# Design review: a minibinder against a GNAT family acetyltransferase

The target was a GNAT family acetyltransferase from Bacteroidota.

Target sequence: MEFKIINKETGEDKEFTNDAIASFLEIHLGRFGDKKEDILKCLDYVFKKCGNITLGIENSQIIGAVVVNETGMDGYIPENILVYIAVHENQRGKGMGGKLMKKAIDNANGSISLHVEPDNPAKKLYERLGFTNKYLEMRLQR

Starting minibinder sequence: GGDDAADEDDDKFLELMQEMAKIFRRLFRRNGGDFNSPEVQQQLRMMMQMMREFLEFLRRRDRDDDDQ

Predicted starting complex, target first:
């Protein structure tokens, strides 16, 4: 699998256009998807503001896509936001989701993985809003 | 496959990340696209924590593969 990174500096890819990427996402997100029109708006955000698109390519075809938007902030508000992640239905069960996510986060310069402090101030916000260890327990057991 | 348990975990985590991303997108749109909304900020932090945990899971798996 080959990776391709698309962002404001590269511009829209000539082979894997925003239309092609949006069509892939619309099909392979299934029940987690959006209308193609809304997906295209999210892809435009990458070029008008900040973010990136990470494509997994095999045989000149998109087999996976991750869209990350940047907030332009740091510290308390996360710098990078996962907006879409999808793997071609024929490529599921092969660990492609993990490979795509790792590549997308490495391309975001690793800031997500390196700068989370042990005493995360967001934890108190989670607890105050009623979000507790349910999501954390899911990660530990499945 | 040789890594069937790891592949199943990847698929389960992929689906979880897809659900979280969809919840974020709906919440973000309802809040007028405002990153400063407390509900949006809370969802972002939950997504970030889960991404970190998945990265750590992948990093441990890569070390195990390299040790062989």
């Amino acid at each position: 699998m080959e990776f391709k990174i698309i962002n404001k500096e590269t511009g829209e890819d000539k082979e894997f256009t925003n239309d092609a990427i949006a069509s892939f996402l619309e099909i392979h997100l299934g029940r987690f998807g959006d209308k193609k029109e809304d997906i295209l708006k999210c892809l435009d955000y990458v070029f008008k503001k900040c973010g990136n698109i990470t494509l997994g390519i095999e045989n000149s075809q998109i087999i996976g896509a991750v869209v990350v938007n940047e907030t332009g902030m740091d510290g308390y508000i996360p710098e990078n936001i996962l907006v879409y992640i999808a793997v071609h239905e024929n490529q599921r069960g092969k660990g492609m989701g993990g490979k795509l996510m790792k590549k997308a986060i490495d391309n975001a310069n690793g800031s997500i993985s390196l700068h989370v402090e042990p005493d995360n101030p967001a934890k108190k916000l989670y607890e105050r809003l009623g979000f507790t260890n349910k999501y954390l327990e899911m990660r530990l057991q499945r | 496959g040789g890594d069937d348990a790891a592949d199943e975990d990847d698929d389960k985590f992929l689906e979880l990340m897809q659900e979280m991303a969809k919840i974020f997108r709906r919440l973000f749109r309802r809040n007028g696209g405002d990153f400063n909304s407390p509900e949006v900020q809370q969802q972002l932090r939950m997504m970030m924590q889960m991404m970190r945990e998945f990265l750590e899971f992948l990093r441990r798996r890569d070390r195990d593969d390299d040790d062989q």

Structures and binding changes alike were predicted by computer, not measured in the lab.

## 1. D7N/A21Q

After D7N/A21Q, the binder showed a predicted gain in affinity over the starting design. In binder helix 1, N7 kept the aspartate's contacts with target G93 and K94 and added a hydrogen bond to the G93 backbone. Binder A21 had touched only target L82, whereas Q21 also reached V83 and Y84 and hydrogen-bonded to the backbones of L82 and I85. Amides plausibly suited these exposed backbone groups, but the pose shifted and neither substitution was tested alone. This mutant became the incumbent.

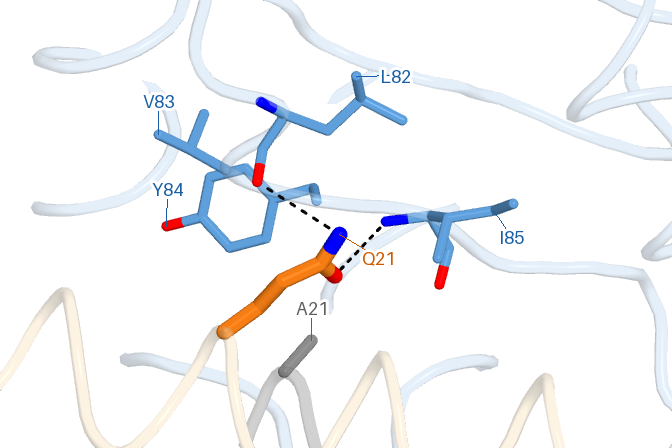
A21Q beside target L82, V83, Y84 and I85, with the old side chain gray, the new one orange and target residues blue. Each close-up shows one of several predicted models, with close polar atoms joined by dashes; the description keeps to bonds found in a majority of the models.

## 2. E15Y/M51Y

E15Y/M51Y: a better binder than the incumbent, by prediction. Binder E15 had only grazed target F32, while Y15 hydrogen-bonded to target R92. In binder helix 2, Y51 retained the methionine's contacts with target L82 and M101, gave up L114 and bonded to the L82 backbone. Tyrosine may have suited this site because its ring can cover nonpolar side chains while its hydroxyl meets the backbone. Both substitutions were carried forward.

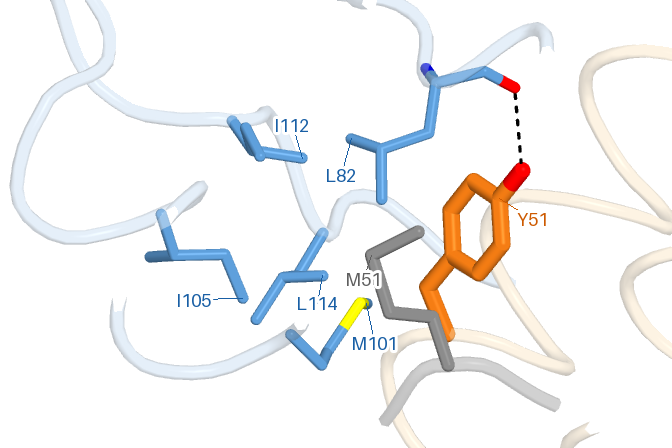
M51Y among target L82, M101, I105, I112 and L114.

## 3. D10T/F35T

For binding to the target, D10T/F35T was predicted to be severely detrimental. In the incumbent, helix 1 residue D10 lay against target G95 and G97 and hydrogen-bonded to the backbones of G97 and G98. F35, in the loop between the binder's helices, covered target T71, M73, I77 and I81. Threonine lacks both the charge of aspartate and the broad surface of phenylalanine, but the mutant could not be placed reliably, so either loss might have mattered. The incumbent stayed.

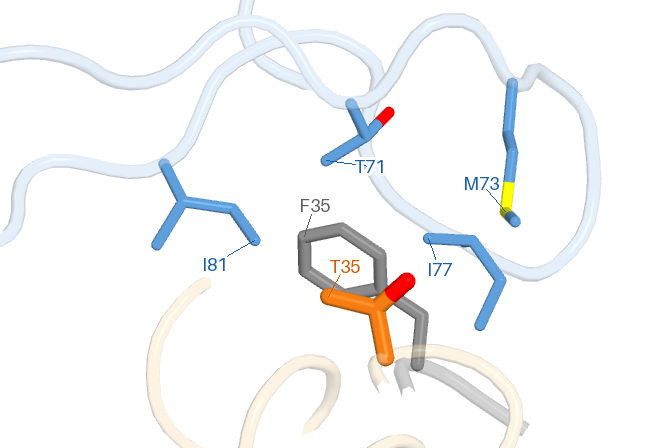
F35T laid onto the earlier design's pose, with target T71, M73, I77 and I81.

## 4. D10T/K22T

The computed binding outcome for D10T/K22T, set against the incumbent, was a large loss. Binder K22, in helix 1, had rested on target F32 and bonded to the backbones of R31 and G33, probably beyond a threonine's reach. No dependable pose emerged, and the pair was dropped. Sharing D10T with the previous mutant cast suspicion on that substitution without isolating it.

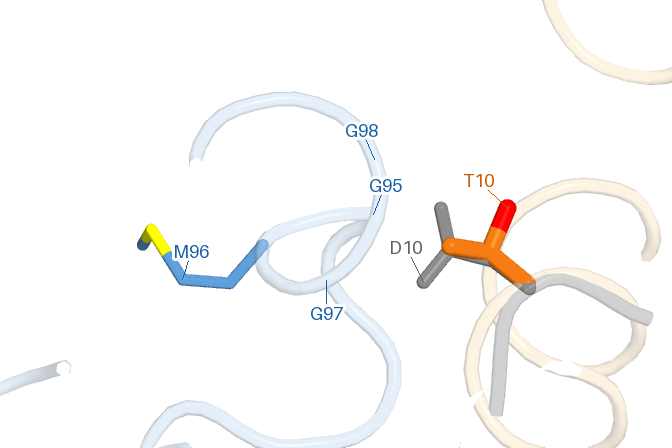
D10T laid onto the earlier design's pose, with target G95, M96, G97 and G98.

## 5. G1D/E19Y

For the G1D/E19Y mutant, the modelled strength of binding persisted at about the incumbent's level. The binder's first residue had no stable target contact in either form. In helix 1, Y19 kept the glutamate's contact with target F32, reached L136 and L140, and hydrogen-bonded to R139. The added contacts brought no evident advantage, and neither substitution was kept.

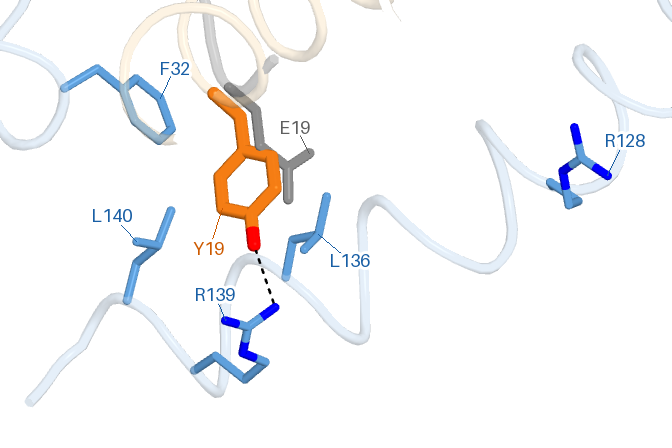
E19Y with target F32, R128, L136, R139 and L140.

## 6. D4A/D65A

After D4A/D65A, the binder showed a gain in predicted affinity over the incumbent. Neither position 4, early in helix 1, nor position 65, in the binder's tail, engaged the target steadily before or after. Elsewhere, binder L14 picked up target R92, binder R25 lost target V83, and a like-charge approach between binder R60 and target R139 disappeared. Reduced negative charge or a steadier first helix might have helped, but direct contacts did not explain the result. This mutant became the incumbent.

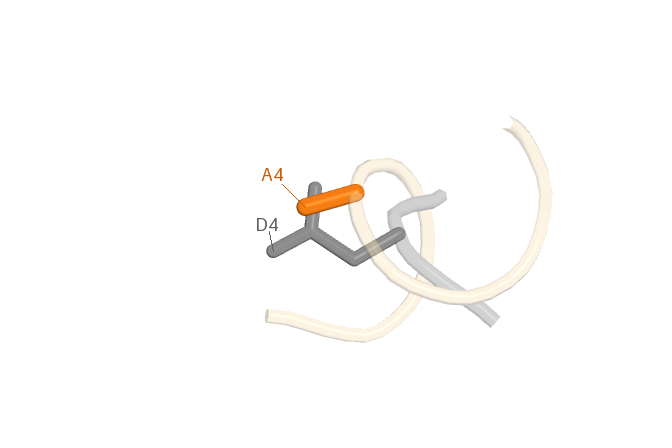
D4A, with no target residue near enough to be drawn.

## 7. D11E/F24I

D11E/F24I: a far worse binder in the prediction. Within binder helix 1, D11 had touched target R92 and bonded to the G93 backbone, while F24 had lain on target I81 and V83. Both substitutions preserved chemical class, so length or shape may have mattered, although the mutant gave no trustworthy pose to examine. It was set aside.

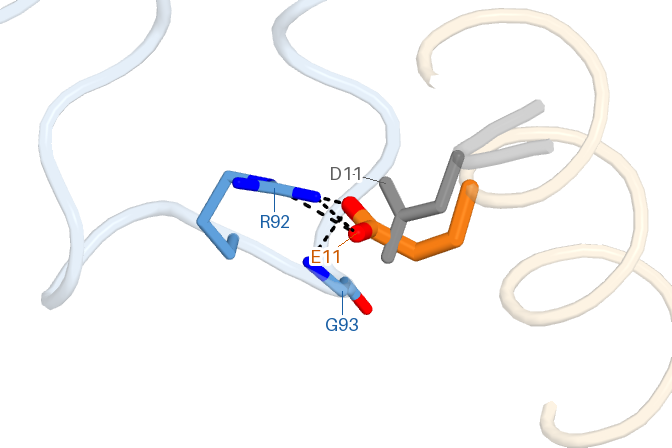
D11E beside target R92 and G93.

## 8. L16E/M50F

For predicted binding, L16E/M50F was strongly detrimental. Binder positions 16 and 50, one in each helix, lacked steady target contacts in both designs. The pose nevertheless moved, and binder D10 lost its hydrogen bonds to target G97 and G98. The harm was plausibly indirect, perhaps through the way the helices sat together. The incumbent was retained.

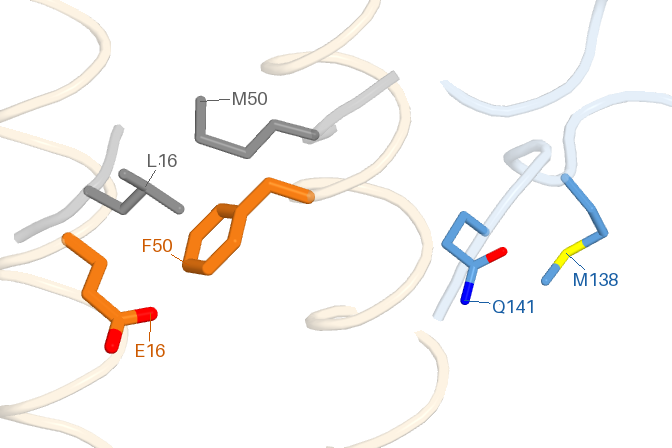
L16E and M50F, with target M138 and Q141.

## 9. Y15E/M50F

The predicted binding outcome for Y15E/M50F, with the incumbent as the point of comparison, was a loss. In this incumbent, binder Y15 hydrogen-bonded to target R31 and touched F32; returning to glutamate left only the F32 contact. Binder F50 reached target Y126, where methionine had found no regular partner. The missing hydrogen bond may have contributed, but M50F had also appeared in the previous loss. Neither substitution was adopted.

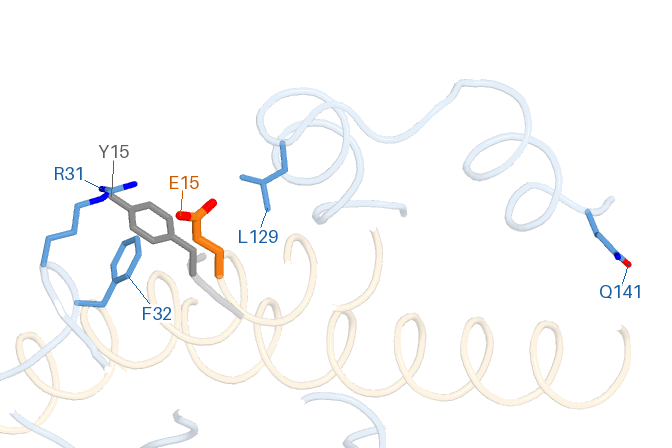
Y15E with target R31, F32, L129 and Q141.

## 10. L16E/F35L

For the L16E/F35L mutant, the expected strength of binding shrank. Binder F35 had spanned target T71, M73, I77 and I81, but the smaller leucine held only T71. Binder position 16 again made no lasting contact, while D11 and L14 both lost touch with target R92. Either thinner loop packing or a charge in place of L16 could have been responsible, and the incumbent stood.

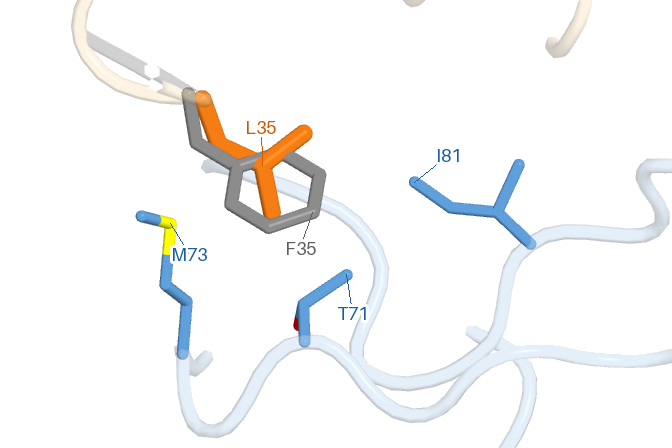
F35L with target T71, M73 and I81, the old binder laid onto the new pose.

## 11. K22L/F57D

After K22L/F57D, the binder showed a large computed loss in affinity relative to the incumbent. Binder L22 still touched target F32 but, lacking lysine's amino group, made no bonds to the R31 and G33 backbones. In helix 2, F57 had leaned on target Y135, which D57 scarcely reached. Binder D10 also lost its hold on target G97. Polar anchoring and aromatic packing were reduced together, so their costs could not be separated. The mutant was discarded.

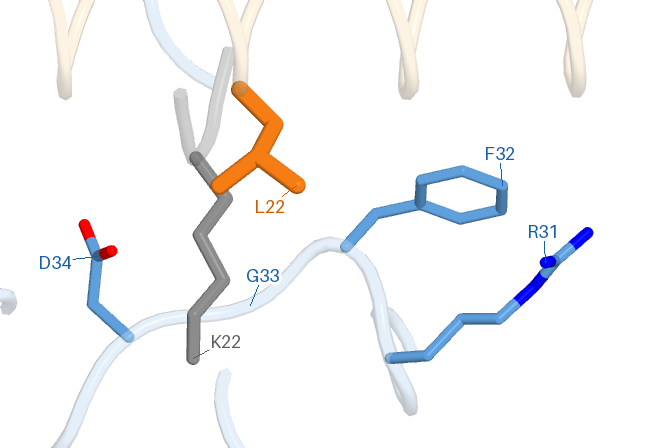
K22L beside target R31, F32, G33 and D34.

## 12. E8A/D10F

E8A/D10F: a much worse binder, as modelled. Binder E8 had no consistent target partner, whereas D10 had bonded to the backbones of target G97 and G98. Those glycines sit near the start of a helix, where free backbone NH groups typically welcome a carboxylate, and a phenyl ring offers no equivalent. D10F was therefore the likelier cause, though no reliable pose confirmed it. The incumbent was unchanged.

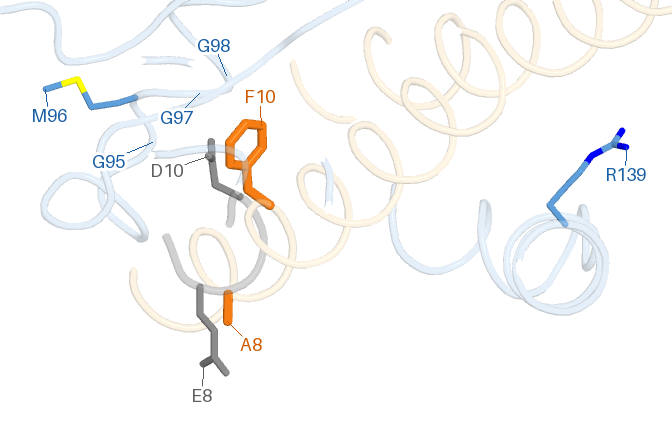
D10F and E8A, with target G95, M96, G97, G98 and R139.

## 13. D11I/E53V

For binding to the target, D11I/E53V was computed to be highly detrimental. Binder D11 had bonded to the target G93 backbone, and E53, in helix 2, had lain against target A122 and Y126. The branched, nonpolar replacements cannot form side-chain hydrogen bonds and may have fitted these sites poorly. Their contacts remained unknown because placement was uncertain, and the pair was rejected.

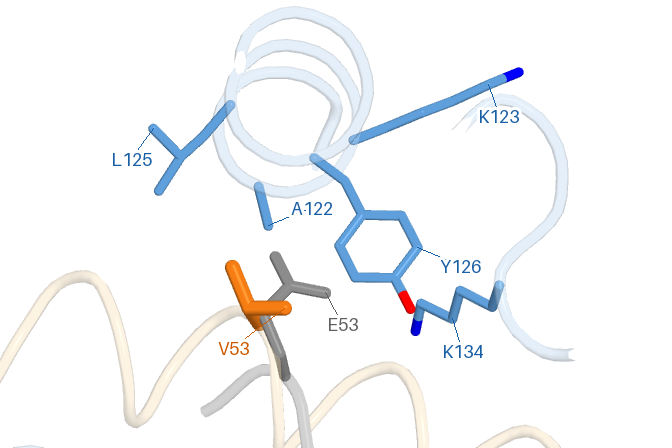
E53V laid onto the earlier design's pose, with target A122, K123, L125, Y126 and K134.

## 14. Q18Y/M47R

The modelled binding outcome for Q18Y/M47R, compared with the incumbent, was a heavy loss. Binder Q18, in helix 1, had fitted against target L29, F32 and I85 and bonded to the I85 backbone. M47, in helix 2, had only brushed target I81 and L82. Tyrosine may have crowded the first site, and arginine may have brought charge too near the nonpolar second, but there was no credible pose to check. Neither was kept.

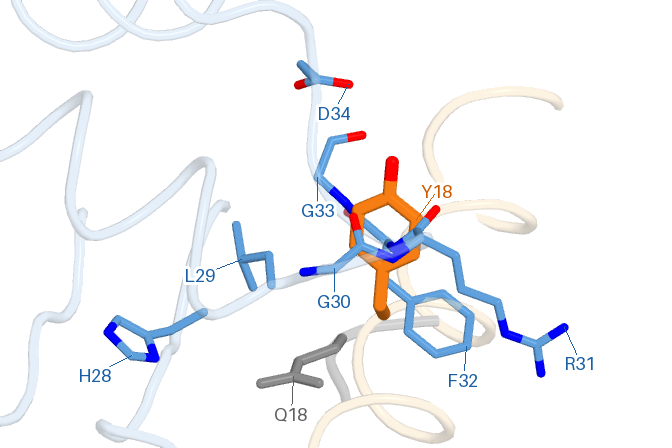
Q18Y laid onto the earlier design's pose, with target H28 through D34.

## 15. D10E/F35L

For the D10E/F35L mutant, the predicted strength of binding declined. Binder E10 preserved the aspartate's bonds to target G97 and G98, and L35 kept target T71, M73 and I77 while losing I81. Binder Q21 lost its bond to target L82, and binder D11 and L14 left target R92. The longer acid may have held its site at some cost to the fit of helix 1. The incumbent remained.

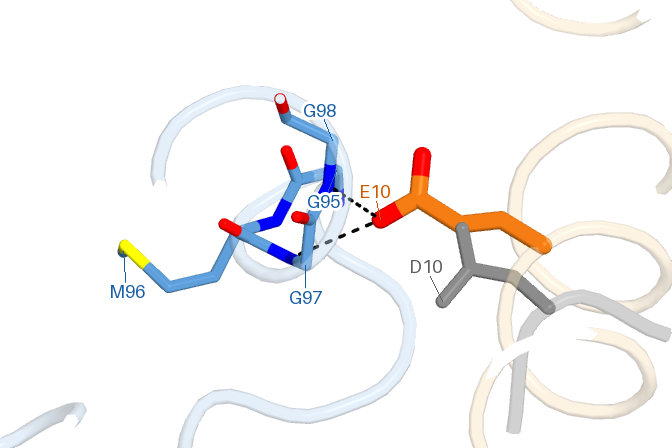
D10E beside target G95, M96, G97 and G98.

## 16. D9E/L44F

After D9E/L44F, the binder showed a loss in expected affinity relative to the incumbent. In helix 1, D9 had touched target Y135, but E9 found no steady partner. In helix 2, F44 extended the leucine's contact with target I81 to I77 and P78. The pose shifted, and binder Y15 switched its hydrogen bond from target R31 to R92. Broader local packing did not rescue the pair, which was dropped.

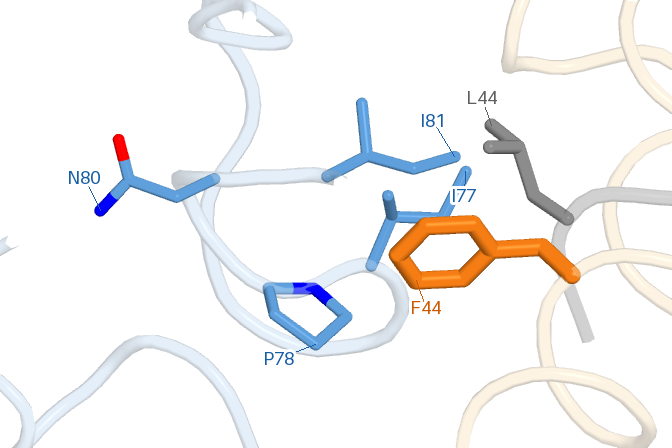
L44F with target I77, P78, N80 and I81.

## 17. F35L/L58I

F35L/L58I: a better binder, according to the prediction. Binder L35 retained target T71, M73 and I77 but not I81. In helix 2, I58 stayed on target G98 and exchanged K102 for the nonpolar M101, while binder F13 gained target L129. F35L had appeared in two losses against this same incumbent, which pointed to L58I as the helpful substitution without proving it. Both entered the new incumbent.

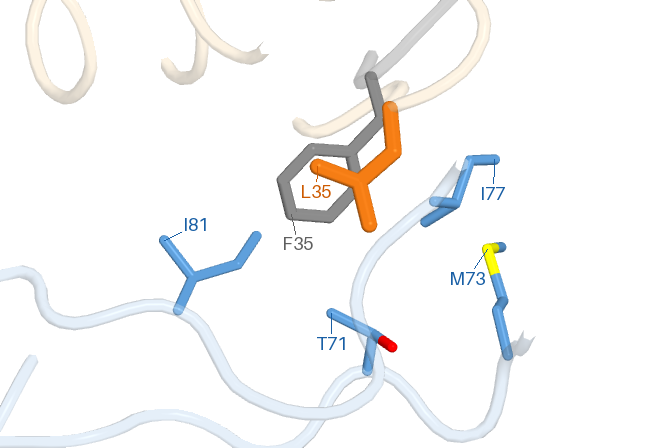
F35L beside target T71, M73, I77 and I81.

## 18. D9F/L44G

For modelled binding, D9F/L44G was sharply detrimental. In the new incumbent, binder D9 touched target F131 and hydrogen-bonded to the backbone and side chain of T132; F9 lay on target L125 and L129 instead. Binder G44 gave up nearly all of the leucine's contact with target P78 and I81, and may have loosened helix 2. The pose moved, binder D10 lost its bonds to target G97 and G98, and the mutant was not retained.

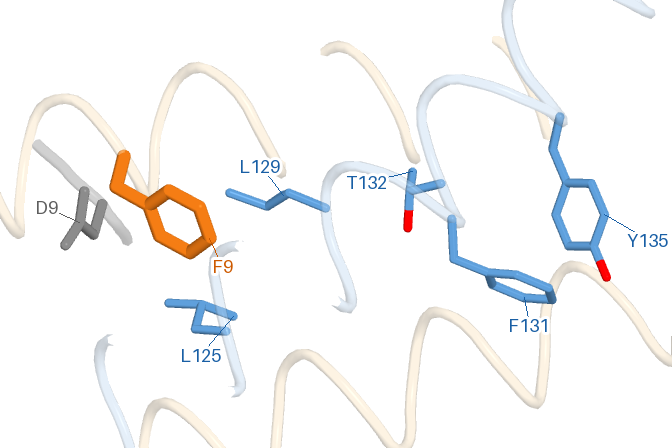
D9F with target L125, L129, F131, T132 and Y135.

## 19. N36R/F54W

The predicted binding outcome for N36R/F54W, judged against the incumbent, was a wash. Binder loop residue 36 only skimmed the target, at I77 before and at M73 and I77 after. In helix 2, W54 kept the phenylalanine's contacts with target G97, G98 and M101 and added I85, while binder I58 moved from target M101 to K102. The larger ring seemed to be tolerated without net benefit, so the incumbent stayed.

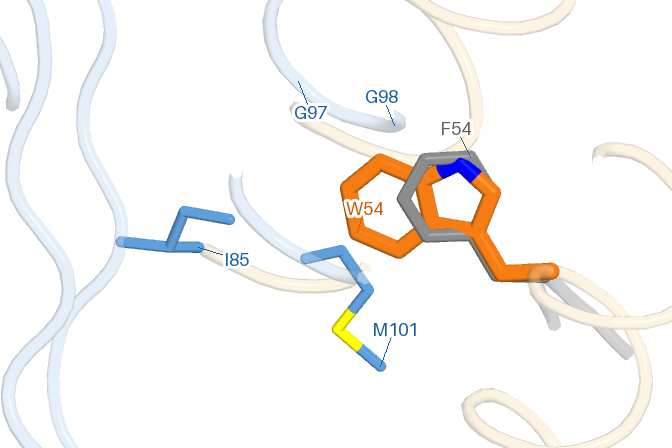
F54W among target I85, G97, G98 and M101.

## The final design

The best design was mutant 17, carrying D4A/D7N/E15Y/A21Q/F35L/M51Y/L58I/D65A. It was predicted to bind far better than the starting design, with a confidently modelled interface.

Final sequence: GGDAAANEDDDKFLYLMQEMQKIFRRLFRRNGGDLNSPEVQQQLRMMMQMYREFLEFIRRRDRDADDQ

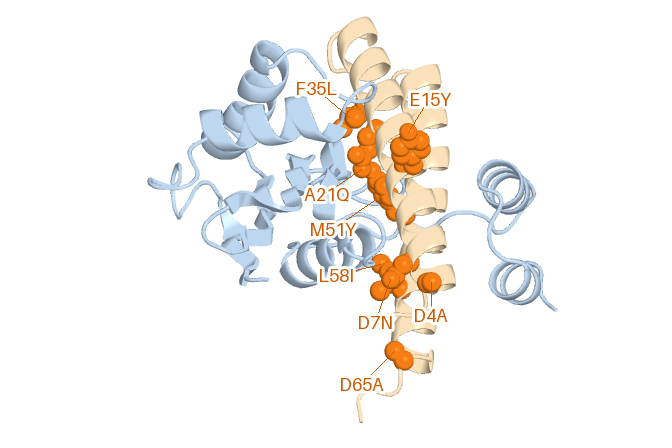
The whole final complex, with the target pale blue, the binder pale orange and side chains that differ from the start as orange spheres.

## What this target wants from a binder

The predictions favored polar side chains in helix 1 that met the target's backbone. Binder N7 and D11 bonded to target G93, D10 to target G97 and G98, Q18 and Q21 to target I85, K22 to target G33, and D9 to target T132. Aspartate at position 10 had the most support: every mutant replacing it lost ground, though the one with glutamate lost less. Binder R25 and R29 formed salt bridges with target D34 but were never varied.

The favored loop and helix 2 supplied mostly nonpolar surface. Binder L35 and L44 covered the target patch around M73, I77, P78 and I81, while binder Y51, F54 and I58 gathered around target M101. Y51 also bonded to the target L82 backbone, and binder F57 met target Y135. Leucine or phenylalanine appeared acceptable at position 35, and phenylalanine or tryptophan at 54. Binder E53 added a hydrogen bond to target Y126 and a salt bridge to R139.

The predictions disfavored mutants that replaced binder D9, D10, D11, Q18 or K22, even when an aspartate merely became glutamate. They also disfavored those that put charge at positions 16, 47 or 57, phenylalanine at 50, or much smaller residues at 35 or 44. Because substitutions came in pairs, these preferences remained inferences. Overall, preserving the backbone hydrogen bonds looked more useful for predicted binding than adding bulk to gain contacts.